# Editing a minibinder against a DUF5615 family PIN-like protein

The surface this binder covers is a patchwork of loops and helix ends. A loop near the target's N-terminus offers leucine and tyrosine side chains along with backbone groups that can form hydrogen bonds. Beside it lie the end of one helix, with an asparagine, and the end of another, with a cluster of charged residues. The target is a DUF5615 family PIN-like protein from a Chloroflexota bacterium, and the sequence used may be just one domain of it.

Target sequence: MASAAPHLYIALYTDEDVYGVVAEQIRANGYDALSVFEAQKMGLEDYEQLEFAIAQERAILTHNMGDFERLHKQYQSERKQHFGIVVAPQWEIGVIIKRVLNMLDRVDAEQMKNQYHHLGEFK

Starting binder, 90 residues: MSEVIEAYIAKLWEAVKNFEPFEPSYSREELIEKYREEIAELKELIAESEDLLKNAPMTEEERETLESLLRRAKMQKNYYEKLLREALAQ

A model of the two together, with the target as the first chain:
Amino acid sequence: MASAAPHLYIALYTDEDVYGVVAEQIRANGYDALSVFEAQKMGLEDYEQLEFAIAQERAILTHNMGDFERLHKQYQSERKQHFGIVVAPQWEIGVIIKRVLNMLDRVDAEQMKNQYHHLGEFK
Amino acid sequence: MSEVIEAYIAKLWEAVKNFEPFEPSYSREELIEKYREEIAELKELIAESEDLLKNAPMTEEERETLESLLRRAKMQKNYYEKLLREALAQ
């Protein structure tokens, strides 16, 4: 029920600027992923998307690198918690999916908590 | 042989795809036994996977898949080891 029962694997939430097929393919590979489209949360501000991801206990994947870096730094300074922020350029979808799958089998949910990562780290 | 590798990939996928480390009805002792059994199974799978990666011919795609599943197995084993340590400390 609460986050007191920790999960091993990152649960992912993909922001509006990430194609919905990314979440679909991540799930096909045995991980937990939810898109903004599936959650019916299109049109929220970046802060609101991050808060929704937090309420779902999910890391957020987004192409909006500048705004989410700013949000991450704000959360650090205010000692507020999140379950991870992952940013990526708008690469081809296949590259995004491959890098996400690499991340998911290298970084667990506890390691991702309160972290900011660029998806390019996971070649 | 690609049939051998594909069969092993399927075996490893079945082993790692259902990760359920918590059982609310288990006693502390039952959880300790569960964690030890899961760790032992994963040790065997990891050793087999590492042997195949070192010694068996496979395509690059098969290698990448096997390496990915091996990392999942290692993540699960490390997590069960953590849970076991916590259970024994109580």

All structures and binding changes here come from computer prediction, not from lab measurement.

The starting binder makes most of its contacts through helix 3, helped by W13 in helix 1 and by F19 and F22 in the following loop. Each trial edits the working design, initially this starting sequence, and is compared with it.

## Trial 1: R71F

R71F is predicted to be severely damaging. The binder's R71, in helix 3, lies against the target's D105 and forms a salt bridge with it, though it also sits near the like-charged R106. Phenylalanine removes that possible repulsion but cannot pair with aspartate. The variant has no reliable placement on the target, suggesting that the salt bridge outweighs the unfavorable neighbor.

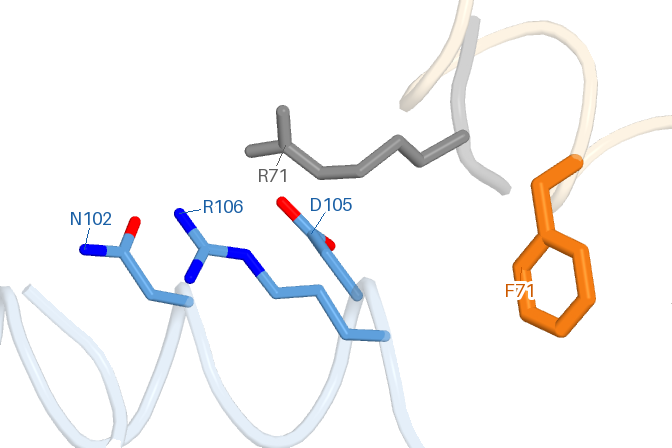
R71F beside target N102, D105 and R106, with the old side chain gray, the new one orange and target residues blue. Dashes in these pictures mark polar contacts in a single prediction; the text follows the consensus of the predictions, so the two can differ.

## Trial 2: R71G/Y79D

Together, R71G/Y79D are predicted to be highly damaging. Glycine removes the side chain that pairs with target D105 and tends to loosen a helix. Farther along helix 3, aspartate replaces a tyrosine that rests on target L8 and hydrogen-bonds to the backbone of P6. No dependable binding mode emerges, and either edit could be responsible.

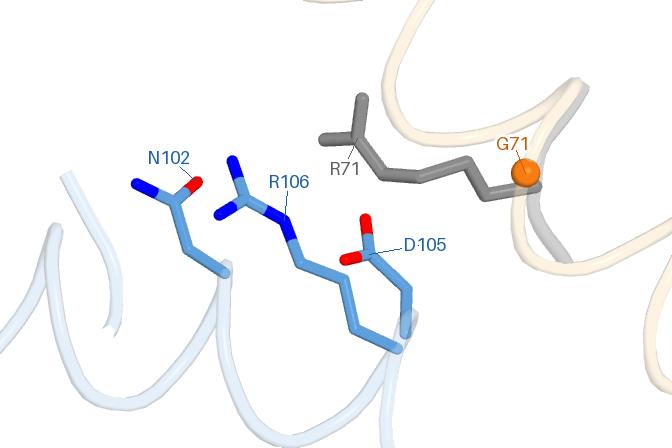
R71G, laid onto the earlier design's pose, near target N102, D105 and R106.

## Trial 3: E64Y/R71E

The prediction for E64Y/R71E is also strongly damaging. The binder's E64, in helix 3, forms a salt bridge with target K98 that tyrosine cannot keep. Glutamate at 71 might suit target R106, but it would repel D105, the arginine's partner. The modelled complex is too uncertain to show new contacts.

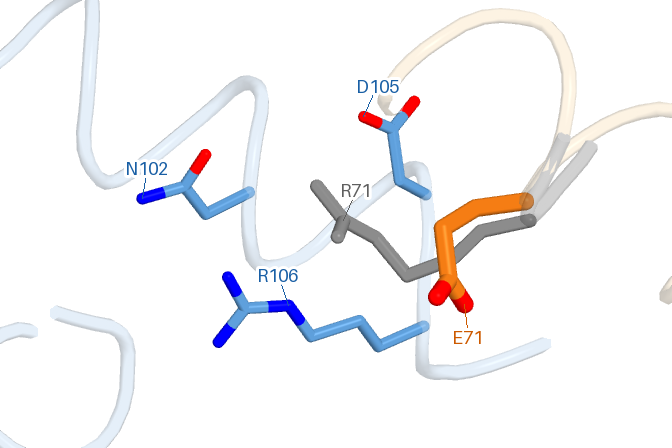
R71E with target N102, D105 and R106.

## Trial 4: R71K/M75V

R71K/M75V is predicted to be very damaging. Lysine keeps the positive charge but lacks arginine's broad hydrogen-bonding tip. The binder's M75, a helical turn away, touches target L8, Y9, D105 and D108, a span that short, branched valine probably cannot cover. The variant finds no convincing position, and the pairing leaves open whether lysine alone would serve.

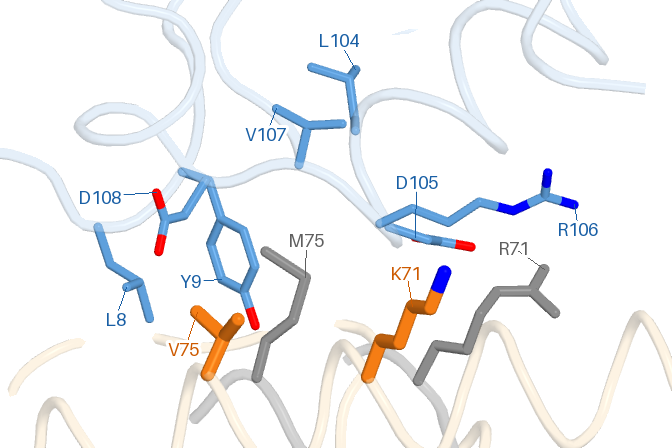
M75V and R71K alongside target L8, Y9 and L104 through D108.

## Trial 5: R72I/Y79K

With R72I/Y79K, the predicted effect is severely damaging. The binder's R72, in helix 3, hydrogen-bonds to the target's N29 backbone and to Y31, and also leans on Y31. Isoleucine's side chain cannot make those bonds, while lysine at 79 takes away the ring that covers target L8. Where this variant would sit is unclear, so the starting sequence remains the working design.

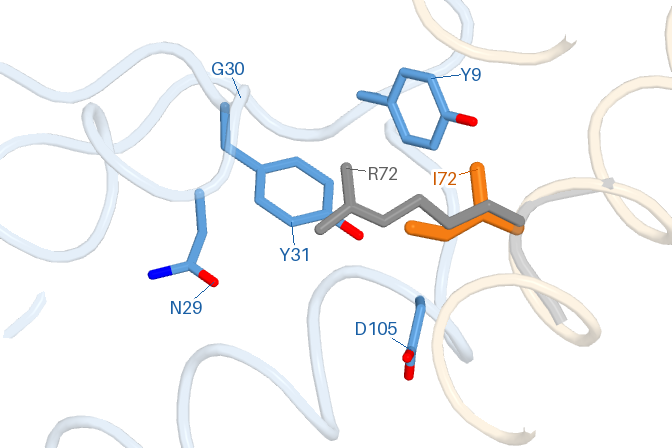
R72I, laid onto the earlier design's pose, with target Y9, N29, G30, Y31 and D105.

## Trial 6: E6Q/K17V

E6Q/K17V is predicted to be advantageous. Both positions are in the binder's helix 1, and neither original residue has a lasting target contact. Q6 still has none, while V17 just grazes target N29 and G30. Elsewhere, binder Y79 takes over from F22 in resting against target P6, and binder K82 gains a salt bridge with target E110.

A compact nonpolar residue may suit the surface by the target's glycine, but these small shifts do not show which edit helps. Both enter the working design.

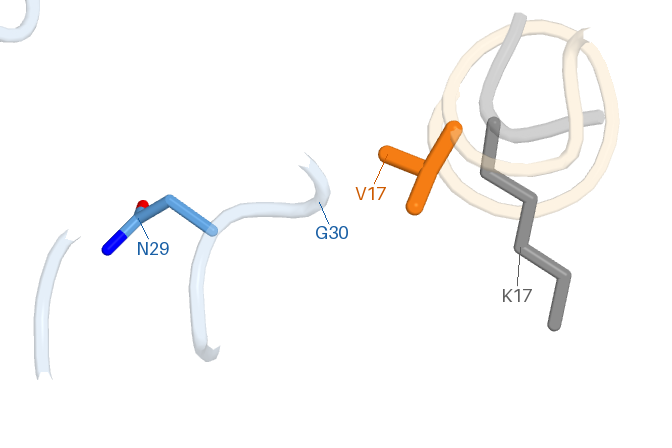
K17V next to target N29 and G30.

## Trial 7: P21Y/P24G

The loop edits P21Y/P24G are predicted to be advantageous. The binder's P21 only brushes target A5, whereas Y21 lies against H7 and L8 and hydrogen-bonds to the backbone of L8 and Y9. Position 24 stays clear of the target, but neighboring E23 gains a hydrogen bond to target H7. The binder gives up its salt bridges from E64 and K82, and Y79 no longer rests on target P6.

Tyrosine's ring and hydroxyl look well matched to a loop with accessible backbone, though removing the rigid prolines may also let the binder's loop adjust. Both edits are carried forward.

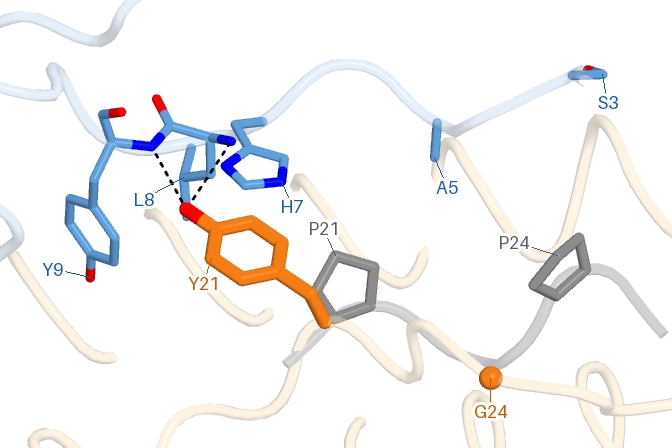
P21Y and P24G with target S3, A5, H7, L8 and Y9.

## Trial 8: N18S

N18S is predicted to be tolerated, with essentially no change. Neither asparagine nor serine at this helix 1 position keeps a contact with the target, which fits a neutral swap of small polar residues. The working design retains N18.

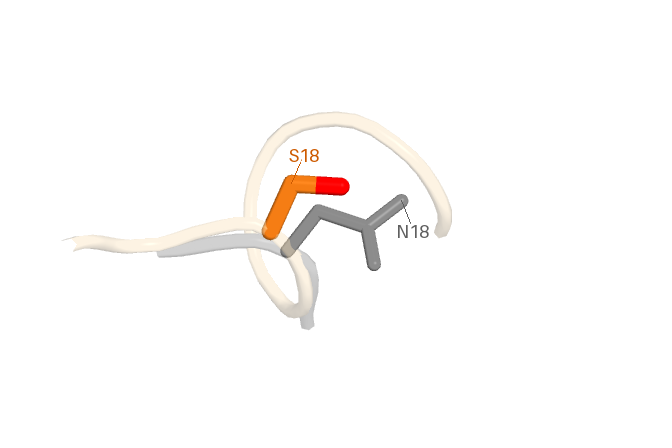
N18S, with no target residue close enough to be drawn.

## Trial 9: A7G/Y21R

A7G/Y21R is predicted to be damaging. Arginine at binder position 21 touches target A5 and H7 and hydrogen-bonds to the A5 backbone, but abandons tyrosine's hold on L8 and Y9. Binder Y79 regains its packing against target P6, while E23 loses its bond to H7 and L83, in helix 3, leaves A5. Position 7 is away from the interface, although glycine there could destabilize helix 1, so the cost may be shared.

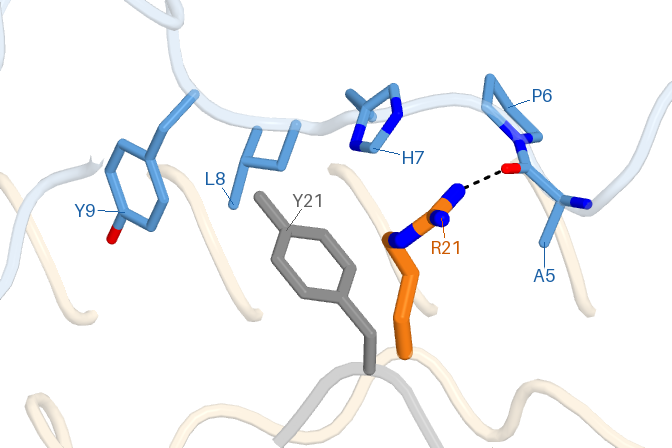
Y21R beside target A5 through Y9.

## Trial 10: V17F/Y79L

V17F/Y79L comes out as strongly damaging in the prediction. In the working design, V17 now sits against target G30, and phenylalanine does the same. Leucine at 79 touches target P6 and L8 but cannot hydrogen-bond to the P6 backbone.

The binder's loop shifts too: F19 leaves target Y9, and Y21 moves toward A5, losing its packing against L8 and its bond to the Y9 backbone. The E64 salt bridge with target K98 returns, evidently without making up the difference. Either edit could drive this rearrangement.

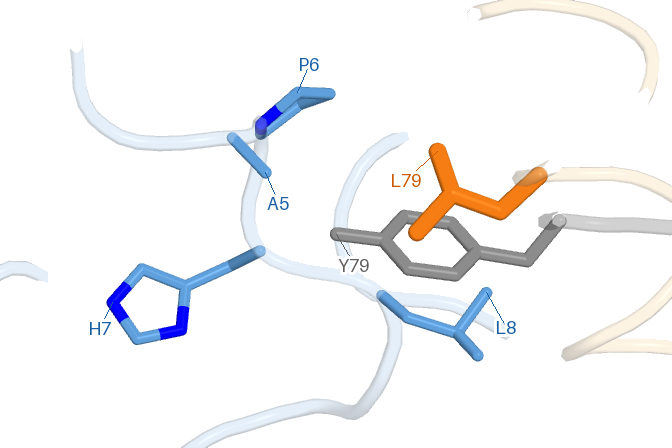
Y79L with target A5, P6, H7 and L8.

## Trial 11: Y79I

On its own, Y79I is predicted to be severely damaging. Isoleucine is hydrophobic enough for target L8, but lacks tyrosine's reach and the hydroxyl that can bond to the P6 backbone. The binder no longer docks with any certainty. Taken with the aspartate, lysine and leucine variants, this suggests that the site wants a ring with a polar tip.

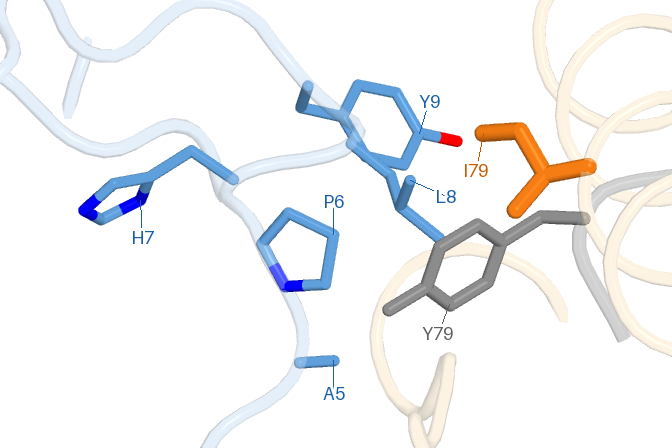
Y79I near target A5 through Y9.

## Trial 12: R72A/L83R

The pair R72A/L83R is predicted to be highly damaging. Alanine is too short to keep binder R72's contacts with target N29, Y31 and, in this working design, D105. At 83, a charged arginine replaces the leucine resting on the target's nonpolar A5. No trustworthy complex results, and the effects cannot be separated.

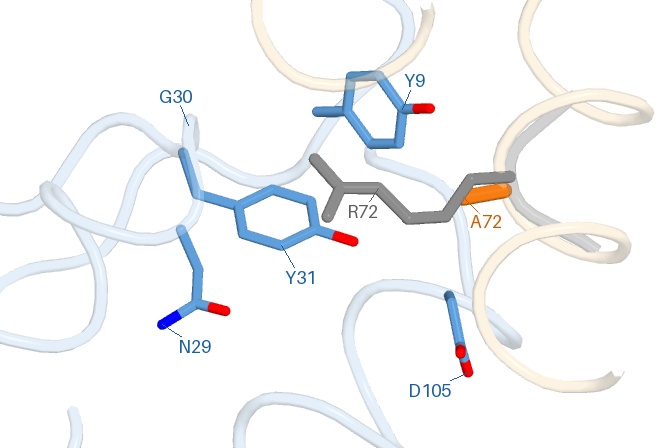
R72A, laid onto the earlier design's pose, with target Y9, N29, G30, Y31 and D105.

## Trial 13: M75S

Prediction marks M75S as very damaging. The binder's methionine spans the gap from target L8 and Y9 to D105 and D108. Serine is polar, but probably too short to reach the aspartates or cover the nonpolar residues, and the variant has no well-defined placement. As with valine, length seems to be what is missing.

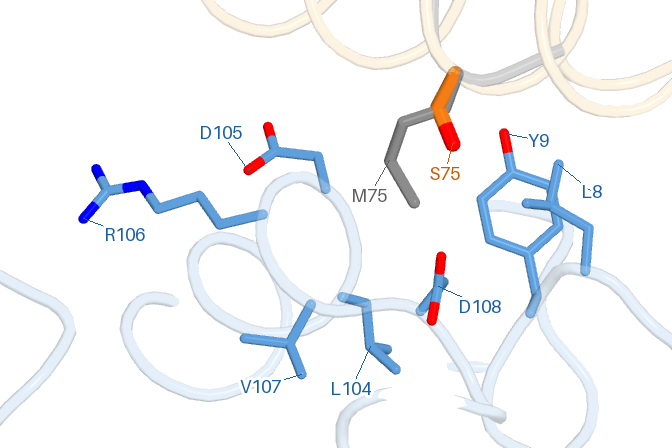
M75S, laid onto the earlier design's pose, with target L8, Y9 and L104 through D108.

## Trial 14: V17N

V17N is predicted to be damaging. Valine fits against target G30, while asparagine only skims N29 and G30 and forms no compensating hydrogen bond. This isolated edit supports a preference for a nonpolar contact at binder position 17.

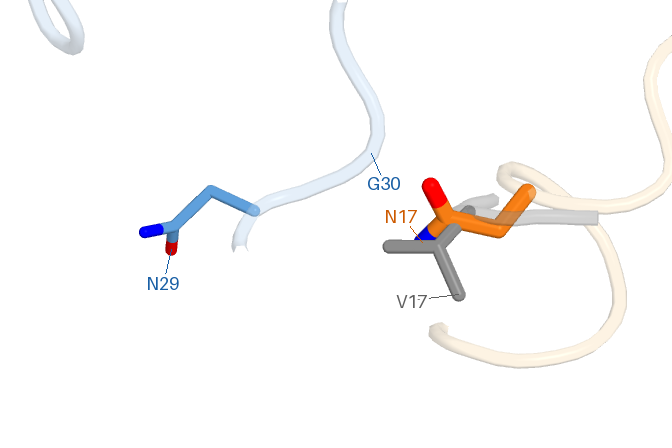
V17N beside target N29 and G30.

## Trial 15: F19I/Y21F

For F19I/Y21F, the predicted result is damaging. The binder's F19 covers target L8 and Y9, but isoleucine hardly reaches L8. Phenylalanine at 21 moves to target P6, losing tyrosine's packing and backbone hydrogen bonds. Binder E23 and L83 also let go of target H7 and A5, although E64 regains its salt bridge with K98. The missing ring at 19 and the missing hydroxyl at 21 are both plausible causes.

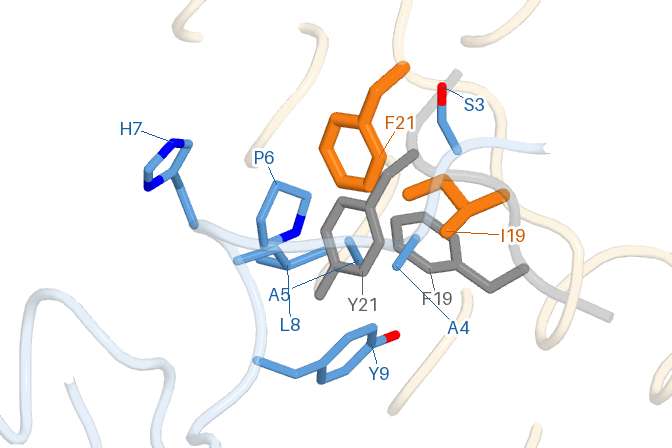
Y21F and F19I along target S3 through Y9.

## Trial 16: M75R

M75R is predicted to be advantageous. Arginine keeps methionine's contact with target Y9, though not L8, and adds hydrogen bonds to the backbone of L104 and D105 plus a salt bridge with D108. Nearby, binder S68 loses its hydrogen bond to target D105. Binder R71 stops lying against D105 but keeps the salt bridge, and is no longer close to target R106.

Arginine seems to supply the length that valine and serine lack, with a positive tip suited to the aspartate and the carbonyls at a helix end. R75 joins the working design.

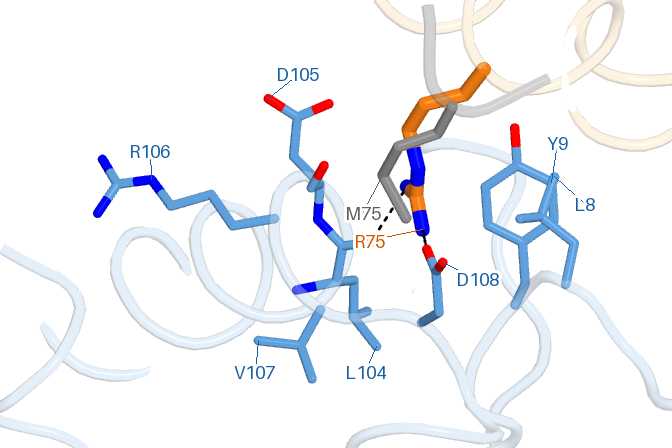
M75R with target L8, Y9 and L104 through D108.

## Trial 17: Y21L/S25W

Y21L/S25W is predicted to be strongly damaging. Leucine at binder position 21 gives up tyrosine's contacts with target H7, L8 and Y9 and merely brushes S3. Loop position 25 makes no lasting target contact as serine or tryptophan. Binder E23 and L83 detach from target H7 and A5, while R75 gains packing against D105. Losing Y21 is the likelier cause, though the bulky tryptophan could also disturb the loop.

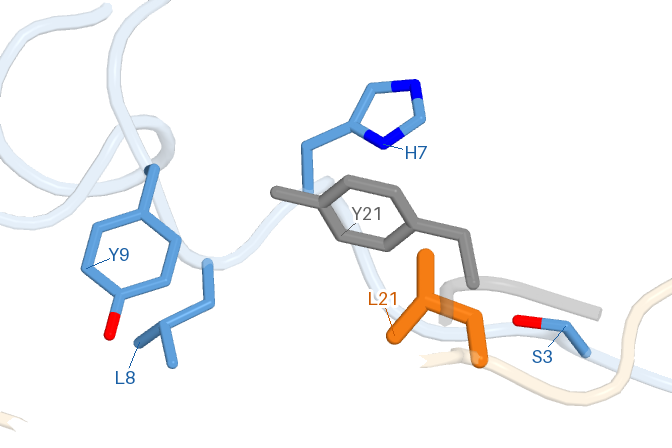
Y21L with target S3, H7, L8 and Y9.

## The resulting design

The best design overall comes from trial 16 and carries E6Q/K17V/P21Y/P24G/M75R. It is predicted to bind far better than the start, with a confidently modelled interface.

Final sequence: MSEVIQAYIAKLWEAVVNFEYFEGSYSREELIEKYREEIAELKELIAESEDLLKNAPMTEEERETLESLLRRAKRQKNYYEKLLREALAQ

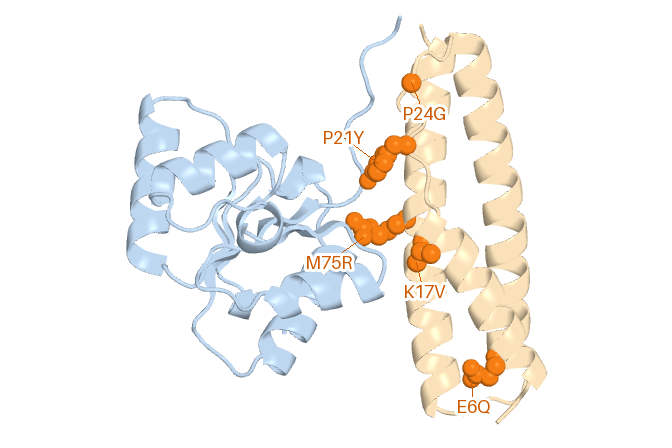
The whole final complex, with the target pale blue, the binder pale orange and side chains that differ from the start as orange spheres.

## What this target wants from a binder

Along the target's N-terminal loop, the predictions favor aromatic rings and hydrogen bonds to the backbone. Binder Y79 covers L8 and bonds to P6, while Y21 lies against H7 and L8 and bonds to L8 and Y9. Binder F19, E23, Q76 and L83 complete this patch.

At the target's acidic helix end, the predictions favor arginines, with binder R71 pairing with D105 and R75 reaching D108 and the nearby backbone. Around target N29, G30 and Y31, they favor keeping binder R72 for hydrogen bonding and packing, with nonpolar V17 alongside W13.

The predictions argue against short side chains at 75, losing the positive charge at 71, aliphatic replacements at 79 and asparagine at 17. Replacing F19, Y21 or R72 also looks costly, although those positions were only ever changed together with another.